# Nanobody substitutions at an acyl carrier protein surface

The site on this *Rhodovibrio* acyl carrier protein posed a problem of mixed chemistry. Acidic side chains and exposed loop backbone lay beside hydrophobic helix surfaces, so a binder had to cover nonpolar groups without leaving polar ones stranded. All structures and outcomes described here are unverified predictions from a model, not measurements.

Target sequence: MTTFEQVREVLASTLQLGDSVKTFTPETGLLDEIPEFDSMAVVNVVAGLEEHFDIVIDDEELTAEHFATLGSLTVFVDDKLTANAA

Starting nanobody (VHH), 124 residues: DVQLVESGGGLVHPGGSLRLSCAASGRTRSVFSMGWFRQAPGKDREFVAAISILRGPTYYADSVQGRFTISRDNDKNSVYLQMNSLKPEDTAVYYCAANETAIPRRRAELVDYWGRGTQVTVSS

Computed backbone of the complex, before any changes:
Amino acid sequence: MTTFEQVREVLASTLQLGDSVKTFTPETGLLDEIPEFDSMAVVNVVAGLEEHFDIVIDDEELTAEHFATLGSLTVFVDDKLTANAA
Amino acid sequence: DVQLVESGGGLVHPGGSLRLSCAASGRTRSVFSMGWFRQAPGKDREFVAAISILRGPTYYADSVQGRFTISRDNDKNSVYLQMNSLKPEDTAVYYCAANETAIPRRRAELVDYWGRGTQVTVSS
């Protein structure tokens, strides 16, 4: 599975969105478009990503831009995975 | 976008207390930290206090530690600054600041959104 597909699955499970995530694209908005994506959702999604990808995400790394779209969140995760492999 | 409105400023004698409020409106879901800066006449804006939304840590300038307390009301998208044991050196315009980063910006030039400011005067 691609990082995009995995991040999408984490969103589905964390926010209980079910199969509706299958229509998501890299342009799909998160903070601005998904009603379930409030400030508590940010906390829960971060925890879900940490568990799924076995990474640590510090508050120092996080900005709202990372949660603007599914694409921007995927890039953030890819960058973390690249940094850990190095 | 994001608007910040401060209130609660005023004139107080040394040793007194004031409580400042800042209410955020607009695209508030993108605000990951909020805080306060102040600017005395002829000086640069300086960091006072801030709070992060994710895990709740608070941050204070050394000059206000132990006298000022920052808090937030999640339901109202608001933060408060309780200022106790006020000194003449605390006299300034106090500005609400907000950032889209979870770690508050302690340098004024990195702040994403500013309020209009509220005057606090500590005088005999």

Residues are numbered sequentially along each chain, not by an antibody scheme. Each trial altered the running best, initially the starting nanobody, and was compared with it. Substitutions always refer to the binder, whose three binding loops are CDR1, CDR2 and CDR3.

## The CDR2 contact and the target's loop backbone

Once I53D was made, the binder was predicted to grip the target far more loosely than the running best did. In CDR2, I53 had only grazed target S39, and the variant could not be placed reliably. So small a contact does not explain the loss, although an added carboxylate may have been unwelcome near an acidic surface.

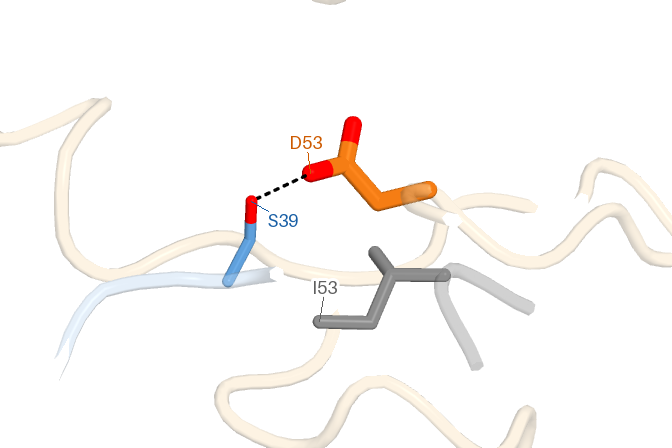
Close-up of I53D near target S39, with the old side chain gray, the new one orange and target residues blue. The close-ups each come from a single predicted structure, whose polar contacts are dashed; some don't hold up in repeat predictions, and the text doesn't count them.

Judged against the running best, the R55I/E100N variant's modelled hold was much looser. R55 in CDR2 had formed a salt bridge with target D59 and a hydrogen bond to the backbone of target I57, neither of which an isoleucine side chain can make. E100 in CDR3 had rested against target A64, sharing a backbone hydrogen bond with it. No dependable binding arrangement emerged, and the two substitutions could not be assessed separately.

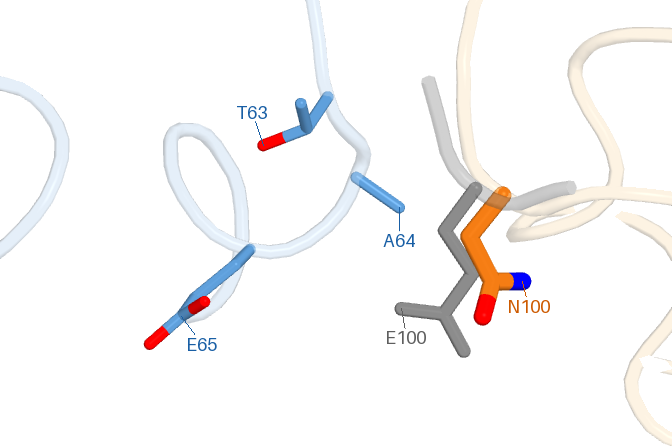
Close-up of E100N with target T63, A64 and E65.

Taken on its own, R29F appeared in the model to disfavor binding strongly. R29 in CDR1 had hydrogen-bonded to the backbone of target L31, I34, P35 and F37 while lying against F37 and D38. Phenylalanine has no side-chain donors to offer that loop, which probably explains why the variant's position was uncertain.

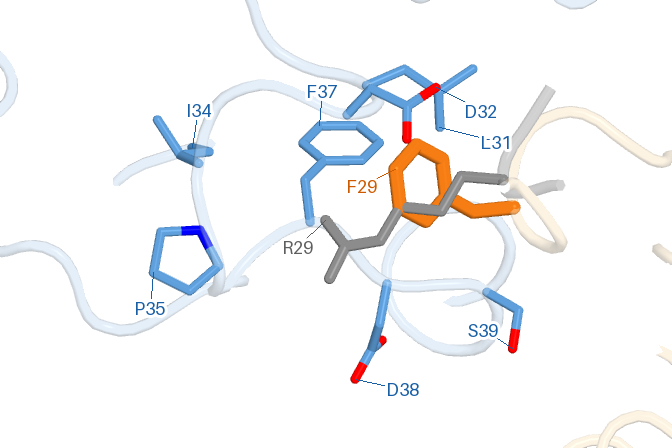
Close-up of R29F with target L31, D32, I34, P35, F37, D38 and S39.

## The edge of CDR1

The computed effect of S30N on binding was a reduction. S30 had made only glancing contact with target L31 and A64, whereas asparagine settled against A64. Its amide may have been poorly suited to nonpolar neighbors, but the contacts did not establish a cause.

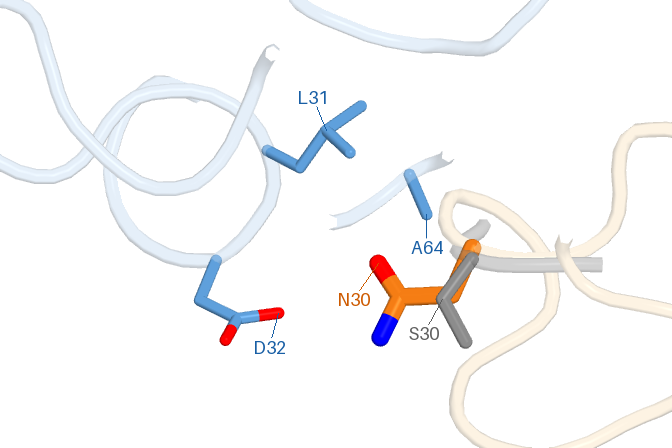
Close-up of S30N with target L31, D32 and A64.

For S30T, the prediction was essentially no effect. Threonine, which keeps the hydroxyl of serine and adds a methyl group, also reached target A64. That contact alone was evidently not enough to help, and serine was retained.

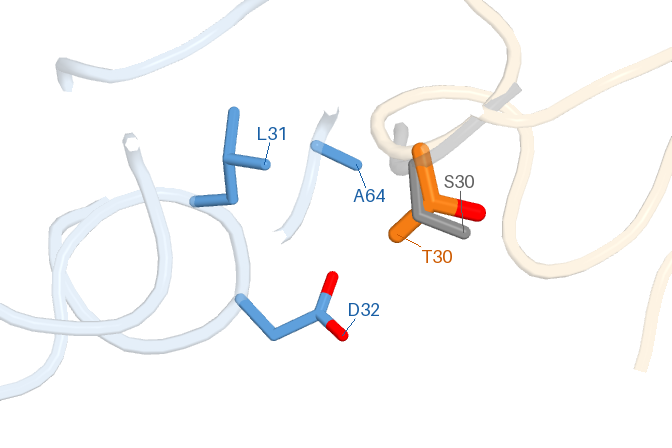
Close-up of S30T with target L31, D32 and A64.

The R27K variant was expected to associate less readily than the running best. R27 had formed a salt bridge with target D32, and with lysine the model did not settle on a trustworthy complex. Since the charge was preserved, the reach or broader hydrogen-bonding geometry of arginine probably mattered.

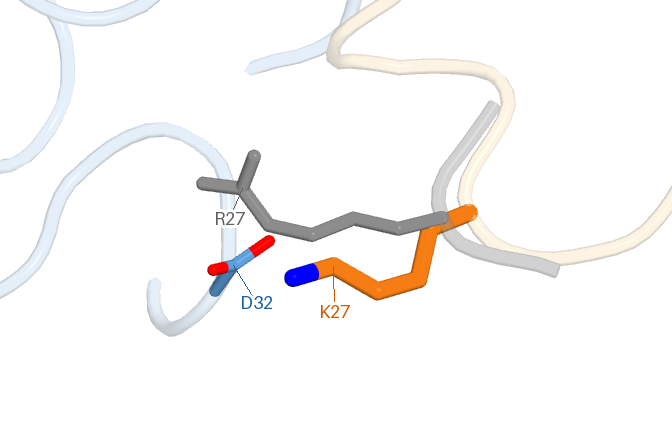
Close-up of R27K with target D32.

## CDR3 and its neighboring loops

With E100H in place, the binder was predicted to grip more tightly than the running best. Histidine kept the backbone pairing and packing with target A64, and a backbone hydrogen bond with target T63 appeared. Binder S52 also gained a hydrogen bond to target D59, and binder A102 closed against target L62. Removing a negative charge near target E65 plausibly let the loops seat better. This variant became the running best.

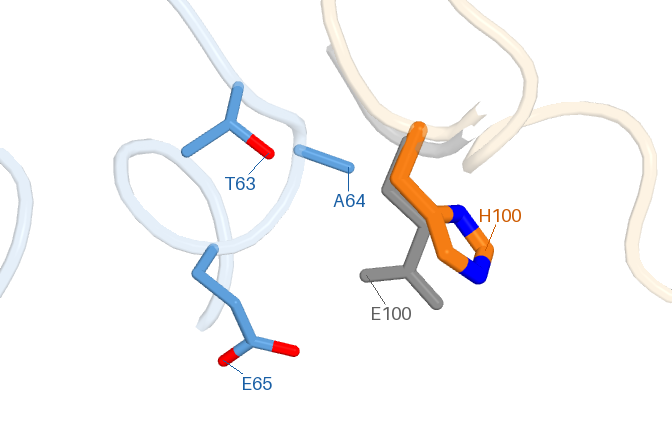
Close-up of E100H with target T63, A64 and E65.

The modelled hold of the R55N variant was far looser than that of the running best. In that design, R55 bridged to target E50 and bonded to the backbone of target I57; asparagine instead hydrogen-bonded to target D59. Binder S52 lost its own bond to D59, and binder R29 lost contacts with target P35 and F37. A short, neutral side chain seemed unable to stand in for a long cation here.

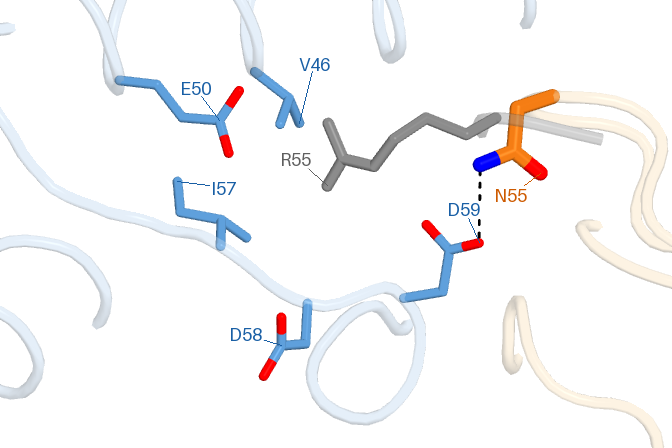
Close-up of R55N with target V46, E50, I57, D58 and D59.

By itself, R29I was computed to be highly detrimental to binding. Isoleucine could not reproduce the hydrogen bonds from arginine to the backbone of target L31, I34, P35 and F37, and no credible placement was found. As with phenylalanine, hydrophobic surface apparently did not compensate for the missing donors.

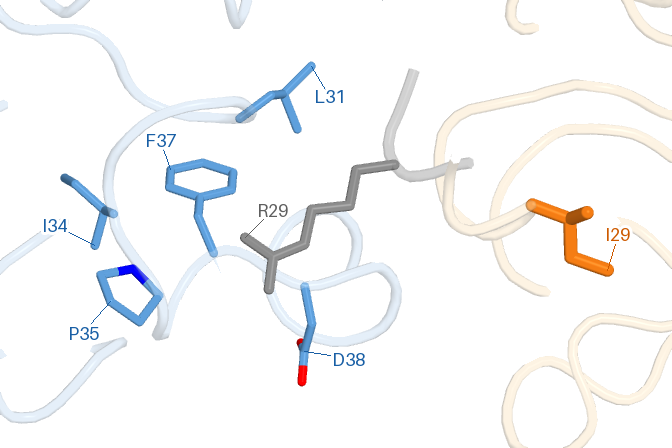
Close-up of R29I, laid onto the earlier design's pose, with target L31, I34, P35, F37 and D38.

The predicted effect of S52N/I103M was an improvement. In CDR2, asparagine preserved the hydrogen bond to target D59, while in CDR3 methionine lay against target D59 and E60, as isoleucine had. Binder F32 gained contact with target L62 and binder L54 with target S39, although binder R55 lost its salt bridge to target E50. The benefit may have come from a closer overall fit and could not be assigned to either substitution. Both were carried forward.

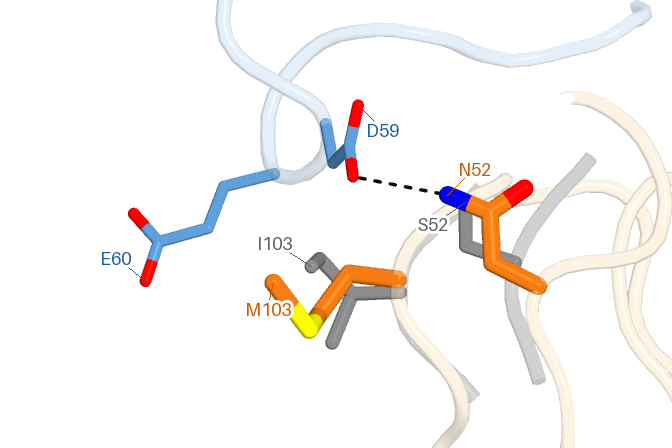
Close-up of S52N/I103M with target D59 and E60.

## The hydrophobic patch and its polar rim

For S30W, the prediction was favorable. Where serine had scarcely reached the target, tryptophan spread across target L31, D32, A64, E65 and A68 and hydrogen-bonded to D32. The indole probably suited this spot because it combines a broad nonpolar face with a donor, covering surface that asparagine and threonine had not. Binder H100 also gained packing and a hydrogen bond with target E65, while binder R29 and A102 lost contact with target D38 and D59, respectively. S30W joined the running best.

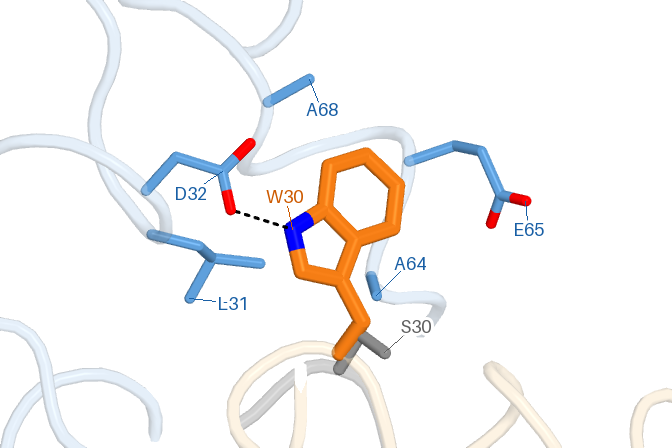
Close-up of S30W with target L31, D32, A64, E65 and A68.

The N52I variant was expected to associate less readily than the running best. Isoleucine lay against target D59 and E60 but gave up the hydrogen bond to D59, and binder H100 lost contacts with target T63 and A64. Serine and asparagine had both donated to D59, suggesting that this carboxylate needed a polar partner.

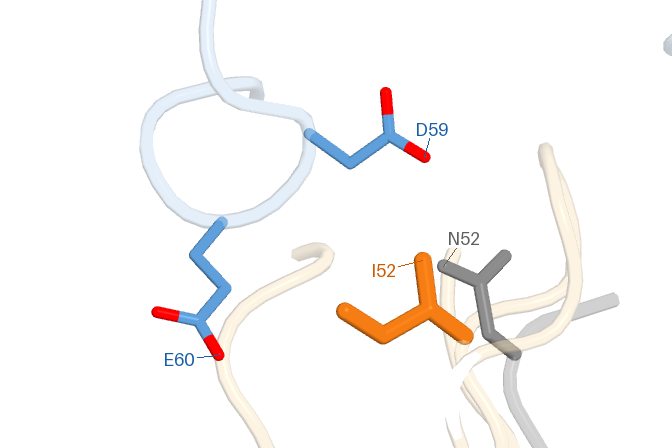
Close-up of N52I with target D59 and E60.

Once R29W was made, the modelled grip was looser than that of the running best. Tryptophan touched target L31 and hydrogen-bonded to its backbone and to target D32, but the bonds from arginine to the backbone of I34, P35 and F37 were gone. Binder F32 and A102 also lost contact with target L62. The indole donor seemed an incomplete replacement for a guanidinium group.

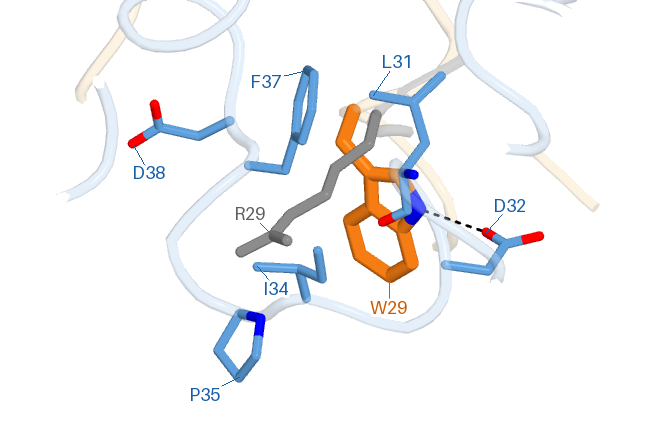
Close-up of R29W with target L31, D32, I34, P35, F37 and D38.

Against the running best, the F32L/L54D variant's predicted hold was much looser. F32 in CDR1 had covered target V42, L62, T63, A64 and F67, and L54 in CDR2 had adjoined target S39, V42 and L62. The variant had no well-supported position on the target. Shrinking one hydrophobic side chain and charging the other could each have disrupted this patch.

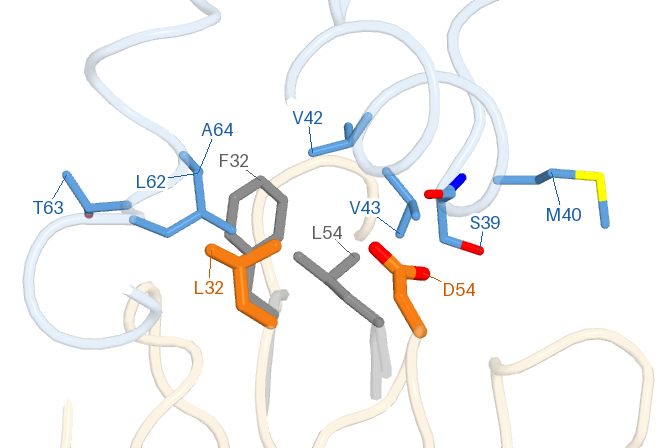
Close-up of F32L/L54D, laid onto the earlier design's pose, with target S39, M40, V42, V43, L62, T63 and A64.

Taken alone, R55K appeared binding-neutral in the model. R55 by then formed a salt bridge with target D59, which lysine preserved while also lying against that residue. Binder H100 lost its backbone bond with target T63 at no evident cost. Together with the asparagine result, this suggested that position 55 needed a long, positive side chain. The running best kept arginine.

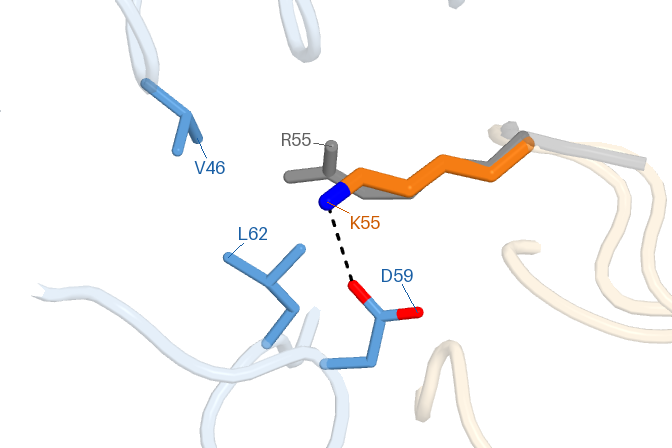
Close-up of R55K with target V46, D59 and L62.

The computed effect of R29Y on binding was a reduction. Tyrosine rested against target F37 and D38 but made none of the hydrogen bonds from arginine to the loop backbone, and the bond between binder H100 and target T63 was lost. Here too, ring packing apparently could not replace the polar network.

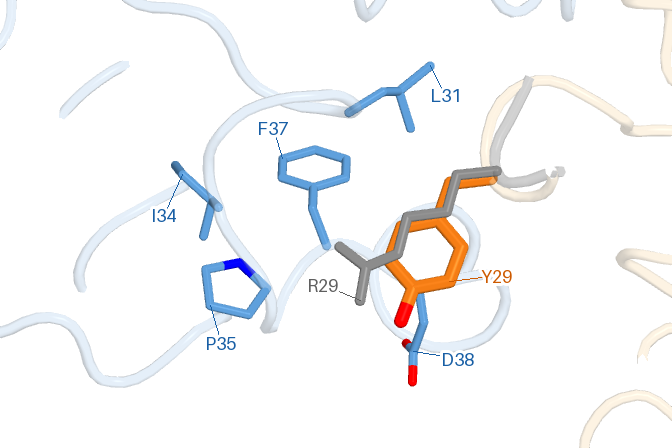
Close-up of R29Y with target L31, I34, P35, F37 and D38.

For F32L/T101I, the prediction was strongly unfavorable. Leucine retained contact with target T63 and A64 but no longer reached V42, L62 or F67. In CDR3, isoleucine pressed against target T63, which threonine had only brushed, while binder A102 lost target L62 and binder M103 lost target D59. An underfilled hydrophobic patch was a plausible cause, but a contribution from T101I could not be excluded.

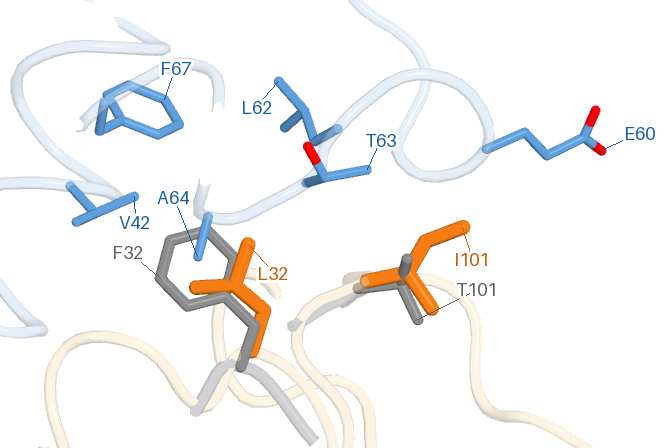
Close-up of F32L/T101I with target V42, E60, L62, T63, A64 and F67.

The R29N/F32L variant was expected to associate far less readily than the running best. Asparagine bonded to the backbone of target F37 and touched target D38, but missed I34 and P35. Leucine again covered only target T63 and A64. Both side chains seemed too small for their roles, and their shares of the loss were unresolved.

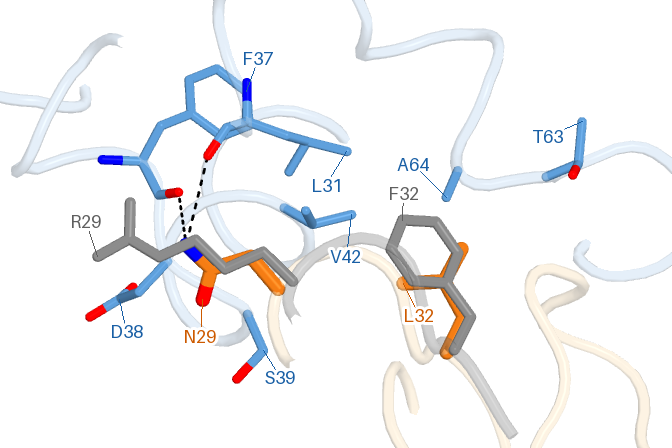
Close-up of R29N/F32L with target L31, F37, D38, S39, V42, T63 and A64.

With T101K, the binder was predicted to grip about as tightly as the running best. Lysine, like threonine, only skimmed target L62 and T63, so its charge seemingly found no partner. Binder F32 lost contact with target L62, and binder H100 its bond with target T63, without a clear penalty. The substitution was not kept.

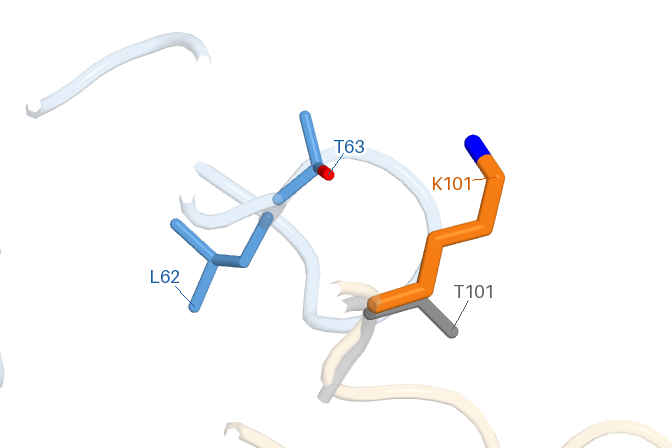
Close-up of T101K with target L62 and T63.

## The interface as a whole

The best design overall carried S30W/S52N/E100H/I103M. Its interface was modelled with confidence, and its predicted binding was far better than that of the starting nanobody.

Final sequence: DVQLVESGGGLVHPGGSLRLSCAASGRTRWVFSMGWFRQAPGKDREFVAAINILRGPTYYADSVQGRFTISRDNDKNSVYLQMNSLKPEDTAVYYCAANHTAMPRRRAELVDYWGRGTQVTVSS

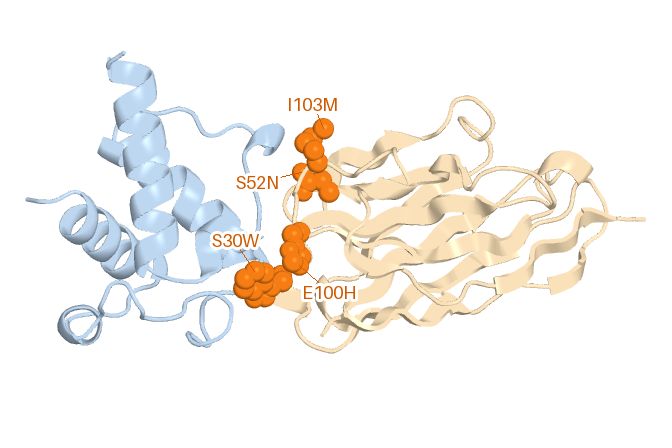
The whole final complex, with the target pale blue, the binder pale orange and side chains that differ from the start shown as orange spheres.

The predictions favored hydrophobic coverage bordered by well-placed donors and positive charges. In CDR1, they favored arginine at 29 for the target's loop backbone, arginine at 27 for target D32, and tryptophan at 30 to span target L31, A64 and A68 while bonding to D32. Binder F32 and L54 covered target V42 and L62. Every variant containing F32L was predicted to bind much more weakly, although that substitution was never tested alone.

Around target D59, the predictions favored a small donor at binder position 52 and arginine or lysine at 55. In CDR3, histidine was preferred to glutamate at 100, and the backbones of H100 and A102 paired with target A64 and L62. Methionine at 103 was supported only together with N52, and position 101 tolerated lysine. The changes to avoid, on these predictions, were aspartate in the CDR2 tip, replacement of R27 or R29, asparagine at 30, loss of the charge at 55, and a nonpolar side chain at 52.